# Designing a nanobody against a Planctomycetia plasmid stabilization protein

The target, a plasmid stabilization protein from Planctomycetia: MKPTTLHEDAEAELCQALEYYAGQRPGLDGEFRREFEEALKRIRENPLTYAVEDDDGVRYCPLRRFPYTLVYVDLNDCVWVAAMAHQHRRPRYWAIRRPSV

The starting nanobody, numbered sequentially rather than by an antibody scheme: QVQLQESGGGSVQAGGSLRLSCVASGSGISISLADWYRQAPGKQRELVAGILSSGRTSYGDFVKGRFTISRDNAKNTVYLQMDSLKPEDTAVYYCAAWVRMPSGGSTLYWGHGTQVTVSS

Here is the predicted structure of the unmutated complex.
Amino acid sequence: MKPTTLHEDAEAELCQALEYYAGQRPGLDGEFRREFEEALKRIRENPLTYAVEDDDGVRYCPLRRFPYTLVYVDLNDCVWVAAMAHQHRRPRYWAIRRPSV
Amino acid sequence: QVQLQESGGGSVQAGGSLRLSCVASGSGISISLADWYRQAPGKQRELVAGILSSGRTSYGDFVKGRFTISRDNAKNTVYLQMDSLKPEDTAVYYCAAWVRMPSGGSTLYWGHGTQVTVSS
């Protein structure tokens, strides 16, 4: 199975979400972590599960109970997560991001 | 190459304690956020605890204050202190960490797991 990588801004977005939910209710950040891990497992095991929406190879894996979407690309040598995108962010705000490797 | 290695597992009587360690090895790397998971035979893997680069922690409901996750960034190590162990805690414990790479970004690694067995 090829590795899964996060853009540094996607990592920052993930940590910000976890901090936010930890402040809302005890245990809610743990629920978010579980859904994030489940989403990663889905895209790692079958990166093609979600259709490409645009011409750029970008795919979208929404979380079930949280208003966030994993924005990712299936690259030859990794599954690259460009964003942990909140549904209220401007569409394609992550589009400038590029994989490091 | 980056590797995560768990240690500290073993057998203990109910009520006892164990301390698990997870060491990330590699040149120029650091741990961003890390989790401990466990999986008992025939059960799904479940989140035990997580820790952010800020040090903020979270725990699964079943922990009920018995376990403490911590980190030592200088050693690229994450710990799980497990106190008041119960037979129900018997499982293979896995470390998973997002590791910041010298090239930028973070990559997810999993350790191979360490067995914890709690006898009554």

Every structure and binding effect described here is computed, not measured.

## CDR2 and the neighboring nanobody surface

The first round puts isoleucine in place of Leu52 and threonine in place of Ser54, both in CDR2, and the variant is predicted to bind better. Ile52 still rests against the target's Glu19 but lets go of Leu18, while Thr54 preserves serine's hydrogen bond to Glu19. In CDR1, Leu33 gains contact with the target's Cys15. The β-branched side chains may steady the loop against this helix, though neither can be credited alone. Both enter the working design.

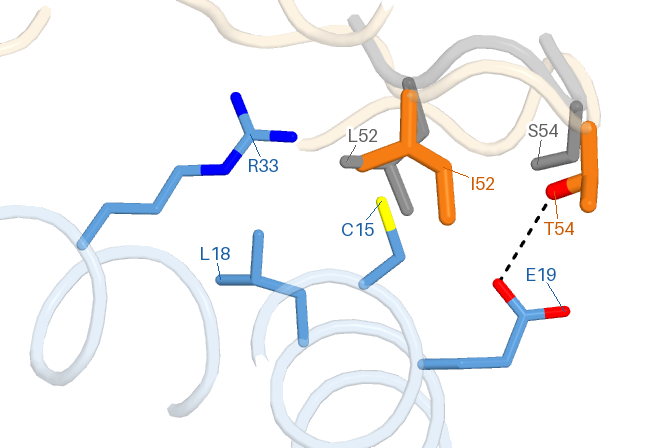
Ile52 and Thr54 near the target's Cys15, Leu18 and Glu19, with old side chains in gray, new ones in orange and target residues in blue. In every panel, a dashed line is a polar contact in that particular model; the text goes by what most predictions agree on, which may be fewer bonds.

With alanine in place of both Asp35 (CDR1) and Ser58 (CDR2), the nanobody is predicted to bind much worse. Asp35 forms a salt bridge with the target's Arg33, whereas Ala35 finds no stable partner. The pose also changes, bringing position 58 from the edge of Asp29 and Arg33 over to Glu19. Losing the hold on Arg33 plausibly lets the nanobody shift, and the pair is dropped.

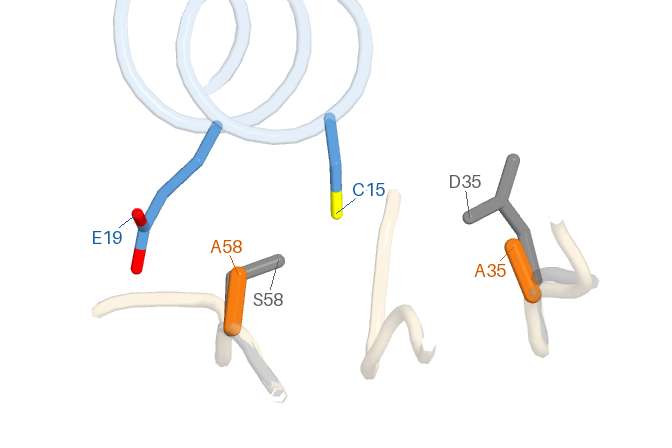
Ala35 and Ala58 with the target's Cys15 and Glu19, the old binder superposed on the new pose.

## CDR3, with edits in CDR1 and CDR2

Glutamine in place of Ser106, together with isoleucine in place of Thr107, is computed to be strongly unfavorable. In the working design, Ser106 pairs its backbone with the target's strand at Leu6 and hydrogen-bonds to Glu11, while Thr107 lies against Thr5. The variant cannot be placed reliably, so its contacts are unknown, but a long glutamine may not fit where serine bridges strand and helix. Neither edit is kept.

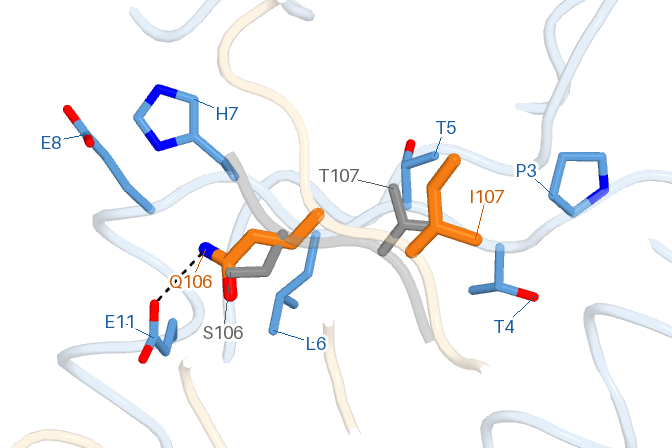
Gln106 and Ile107 beside the target's Thr5, Leu6 and Glu11.

The next round has alanine in place of Ser32 in CDR1 and arginine in place of Ser103 in CDR3, a combination predicted to bind better. Ala32 gives up a hydrogen bond to the target's Glu11 but stays packed against it. Arg103 retains the backbone hydrogen bond to the target's Ser100 and adds a bond to the backbone of Val101. Arginine's reach and positive charge may suit this end of the target chain, although the alanine could contribute too. Both are carried forward.

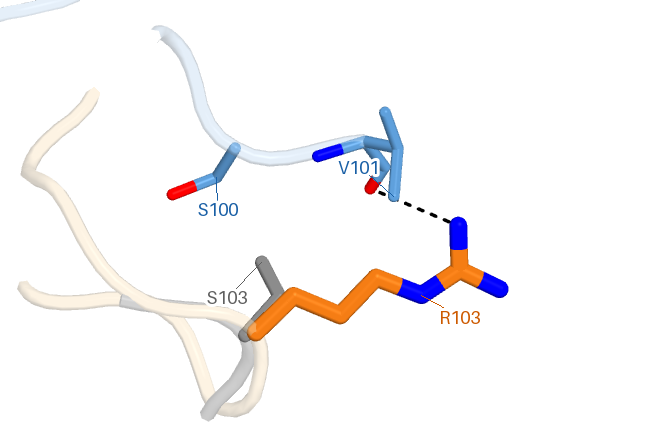
Arg103 with the target's Ser100 and Val101.

Alanine in place of Ser58, now with glutamate in place of Gly105, is predicted to bind far worse. Ala58 only grazes the target's Asp29. Where glycine skims Leu6, Glu8 and Ser100, Glu105 presses against Leu6, His7, Pro99 and Ser100, hydrogen-bonding to Trp80 and the Ser100 backbone. Yet the nanobody's Gly104 loses its own backbone bond to Ser100. The added contacts may come at the price of a distorted loop, and the variant is set aside.

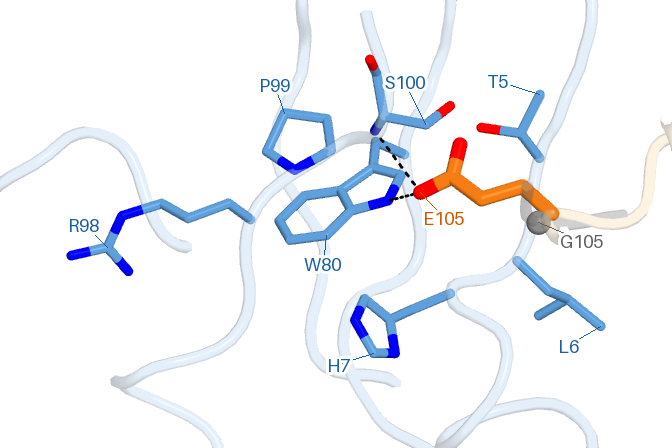
Glu105 among the target's Leu6, His7, Trp80, Pro99 and Ser100.

Asparagine in place of Trp98 and threonine in place of Gly105 are computed to be very unfavorable together. Trp98 spans the target's strand at Thr4, Thr5 and Leu6 and its helix at Phe36 and Leu40. A small polar amide is unlikely to cover that largely hydrophobic patch, and threonine adds bulk beside the target's Ser100. No dependable pose emerges to distinguish these explanations, and the working design stands.

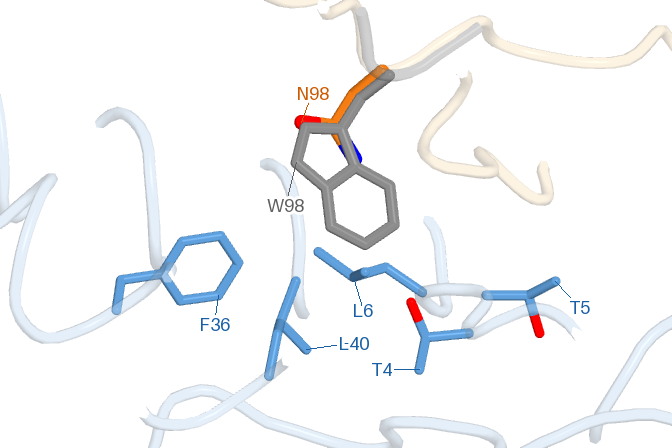
Asn98 with the target's Thr4, Thr5, Leu6, Phe36 and Leu40.

The prediction is also for much worse binding with phenylalanine in place of Leu33 and valine in place of Thr107. Phe33 keeps leucine's contacts with the target's Leu14 and Cys15 and adds Glu11, while Val107 sits on Thr5 as threonine does. These contacts do not explain the loss, and both edits are discarded.

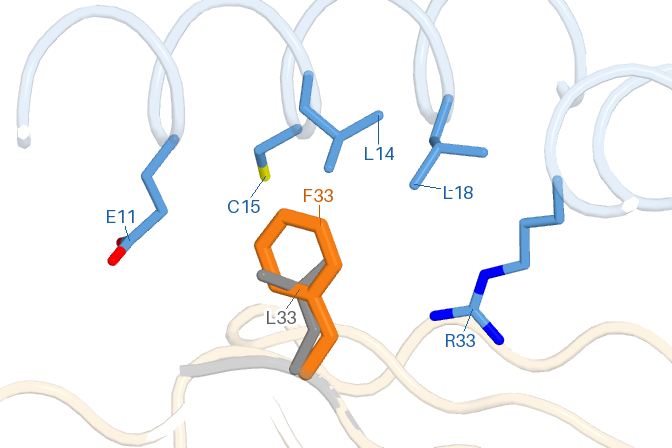
Phe33 near the target's Glu11, Leu14 and Cys15.

A round with phenylalanine in place of Arg100 and lysine in place of Arg103 gives a nanobody predicted to bind far worse. Arg100 normally lies against the target's Glu11 and forms a salt bridge that phenylalanine cannot make. Lysine keeps the charge at 103 but lacks arginine's broad hydrogen-bonding group near the target's Val101. The pose is too uncertain to show which matters more, so both arginines stay.

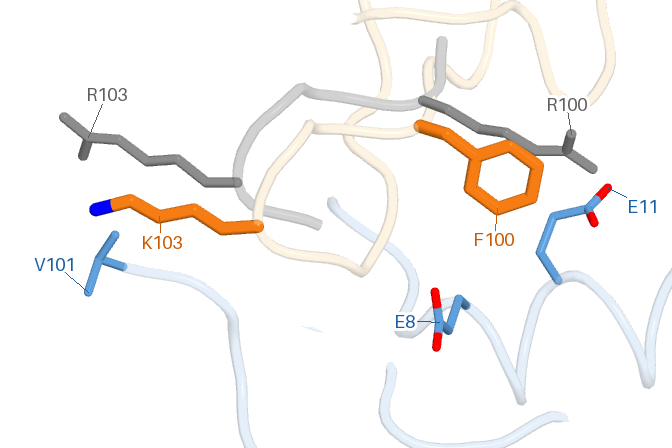
Phe100 and Lys103 with the target's Glu8, Glu11 and Val101.

Pairing tyrosine in place of Arg100 with leucine in place of Gly105 is likewise computed to be strongly unfavorable. Tyrosine can donate a hydrogen bond but offers the target's Glu11 no countercharge, and leucine may crowd the space glycine leaves near Leu6 and Ser100. Again the complex cannot be modelled with confidence, and the pair is dropped.

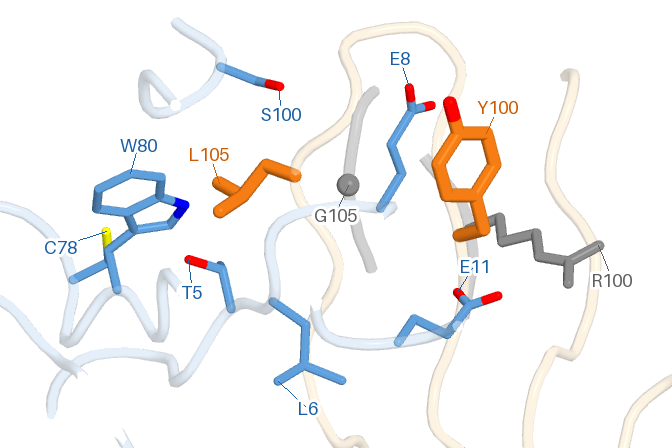
Tyr100 and Leu105 near the target's Leu6, Glu8, Glu11 and Ser100, with the variant superposed on the earlier pose.

With glutamine in place of Ile52 and tryptophan in place of Arg103, the design is predicted to bind worse. Ile52, by now resting on the target's Cys15 and Glu19, gives way to a polar side chain that contacts Leu18 instead. Trp103 merely brushes the target's Ser100 and Val101, without the hydrogen bonds seen with arginine. Either change could account for the decline, and neither is retained.

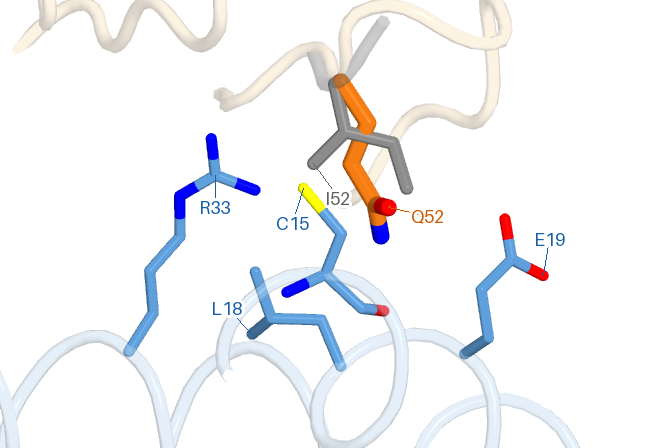
Gln52 beside the target's Cys15, Leu18 and Glu19.

## The helical face around Glu19 and Arg33

Valine in place of Arg56 and glutamine in place of Ser58, both in CDR2, are computed to be unfavorable. Arg56 lies across the target's Glu19 and Ala22 and makes a salt bridge to Glu19, but the short, neutral valine hardly reaches either. Gln58 settles against Asp29, and the nanobody's Thr54 gains packing on Glu19. These gains apparently fail to offset the lost ion pair, so the working design is unchanged.

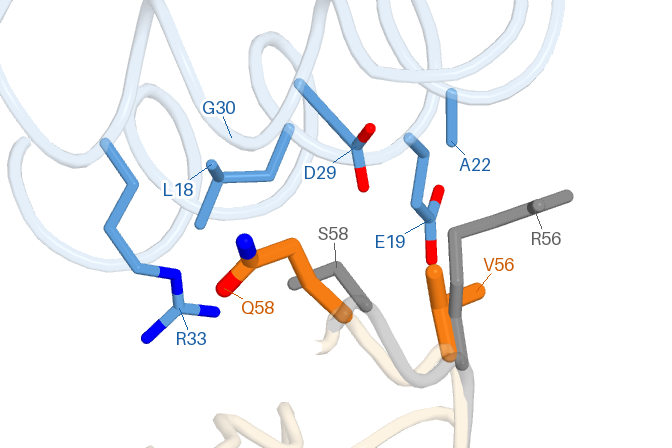
Val56 and Gln58 with the target's Glu19, Ala22, Asp29 and Arg33.

The variant with glutamine in place of Asp35 and phenylalanine in place of Trp98 is predicted to bind much worse. Glutamine removes the charge facing the target's Arg33. Phenylalanine remains aromatic but may be too small to stretch from the target's strand to Phe36 and Leu40. With no trustworthy pose, both reasons remain inferences, and the edits are left behind.

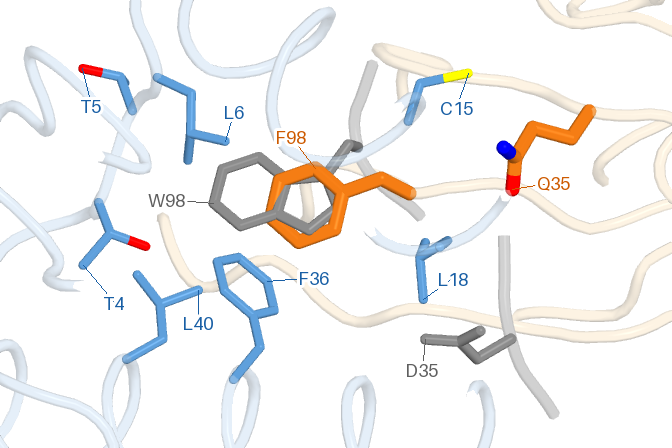
Gln35 and Phe98, shown with the target's Leu6, Leu18, Phe36 and Leu40.

Arginine in place of Ala34 in CDR1, combined with phenylalanine in place of Ile51 in CDR2, is computed to be highly unfavorable. The original residues have only marginal contact with the target's Arg33, and the variant has no reliable placement. These positions usually face into an antibody's core, so the larger side chains may disturb the nanobody itself. Ala34 and Ile51 remain.

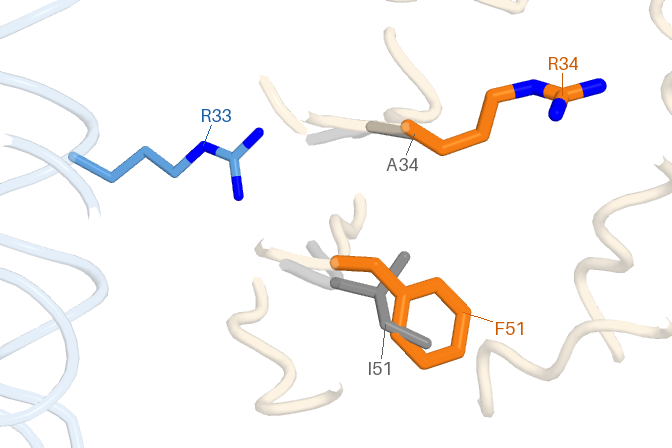
Arg34 and Phe51 with the target's Arg33.

Far worse binding is predicted for threonine in place of Ser58 with glutamate in place of Gly104. Thr58 turns a glancing contact with the target's Asp29 into packing and a hydrogen bond. However, Glu104 rests on the target's Ser100 without glycine's backbone hydrogen bond, and the framework's Leu47 loses contact with Arg33. CDR3 may need glycine's backbone freedom here. The pair is not adopted.

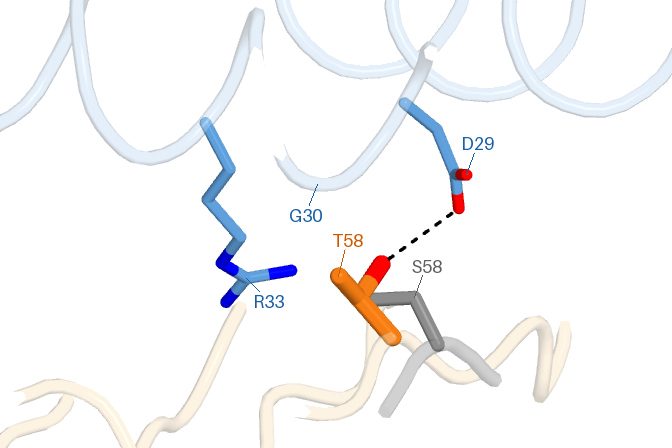
Thr58 beside the target's Asp29, Gly30 and Arg33.

Tyrosine in place of Asp35, along with threonine in place of Ser53 in CDR2, is predicted to bind better. Tyr35 gives up the salt bridge but still packs against the target's Arg33, where an aromatic ring could make a cation–π interaction. Thr53, like serine, stays peripheral, grazing Cys15 and now Glu11. Meanwhile the nanobody's Leu33 gains packing on Glu11, Ile52 on Leu18 and Thr54 on Glu19, suggesting a closer fit along that helix. The salt bridge thus appears replaceable, and both edits join the working design.

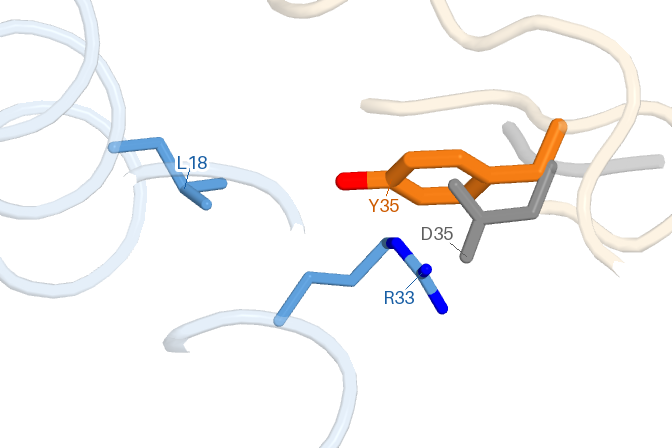
Tyr35 with the target's Leu18 and Arg33.

Phenylalanine in place of Tyr35, with methionine in place of Gly104, is computed to be strongly unfavorable. Phe35 still lies against the target's Arg33, while Met104 trades the backbone bond to the target's Ser100 for packing. Farther away, the nanobody loses Arg56's salt bridge to Glu19, Thr107's contact with Thr5 and Leu108's backbone pairing with Thr4. The resemblance to Glu104 points toward the glycine, though the missing tyrosine hydroxyl could also matter. Neither edit is kept.

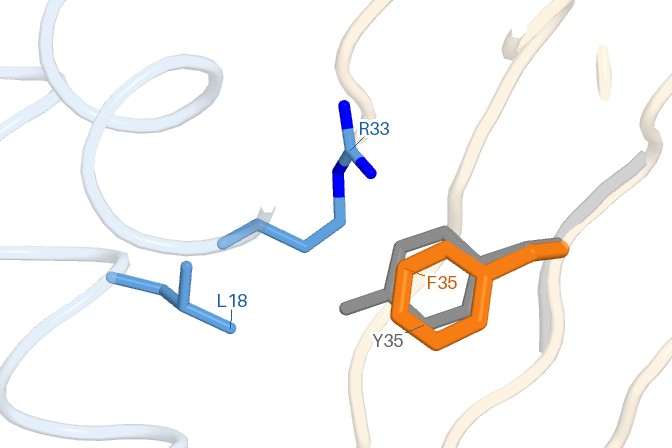
Phe35 with the target's Leu18 and Arg33.

## The target's N-terminal strand

With alanine in place of Ser106 and phenylalanine in place of Leu108, the nanobody is predicted to bind much worse. The original residues pair their backbones with the target's Leu6 and Thr4, respectively. Alanine lacks the hydroxyl for a bond to Glu11, and phenylalanine's bulk may upset the strand pairing. The variant has no credible pose to check this against, and it is dropped.

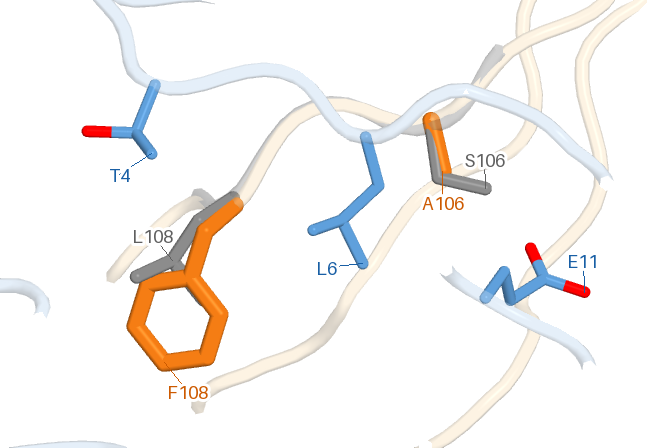
Ala106 and Phe108 near the target's Thr4, Leu6 and Glu11, with the variant superposed on the earlier pose.

## The whole interface

The best design overall carries Ala32, Tyr35, Ile52, Thr53, Thr54 and Arg103. It is predicted to bind far better than the starting nanobody, with a confidently modelled interface.

Its sequence: QVQLQESGGGSVQAGGSLRLSCVASGSGISIALAYWYRQAPGKQRELVAGIITTGRTSYGDFVKGRFTISRDNAKNTVYLQMDSLKPEDTAVYYCAAWVRMPRGGSTLYWGHGTQVTVSS

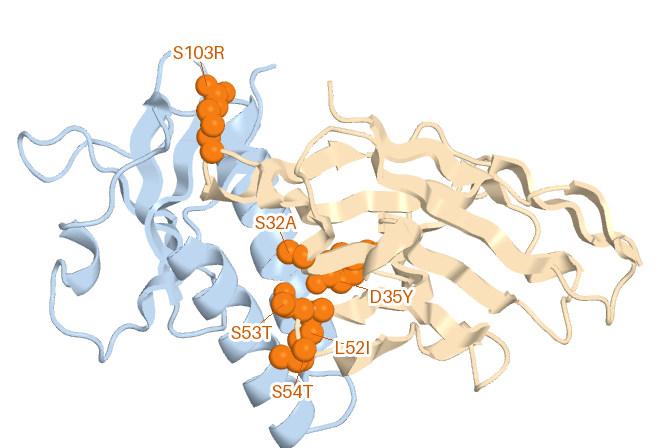
The final complex, with the target in pale blue, the binder in pale orange and side chains that differ from the start as orange spheres.

Because every round changes a pair of residues, the preferences at individual positions are inferences. The predictions favor a CDR3 that pairs with the target's N-terminal strand through Ser106 and Leu108, with Thr107 between them and the large ring of Trp98 covering Leu6, Phe36 and Leu40. At the loop's tip, they favor arginine at 103 and glycines at 104 and 105 beside the target's Ser100.

On the target's first helix, the predictions favor positive charges facing the glutamates: Arg100 for Glu11 and Arg56 for Glu19, supported by the hydroxyls of Ser106 and Thr54. Aliphatic Leu33 and Ile52 cover the surface around Leu14, Cys15 and Leu18, with a small Ala32 beside Glu11. On the other helix, the target's Arg33 is best met by Tyr35 and Leu47, while the framework's Tyr37 hydrogen-bonds to Glu37.

The edits to avoid, on these predictions, are those that shrink Trp98, remove the arginines facing the glutamates, put side chains on the CDR3 glycines, alter the strand-pairing segment or add bulk at 33, 34 or 51. New side-chain contacts do not appear to compensate when the backbone hydrogen bonds of CDR3 are lost.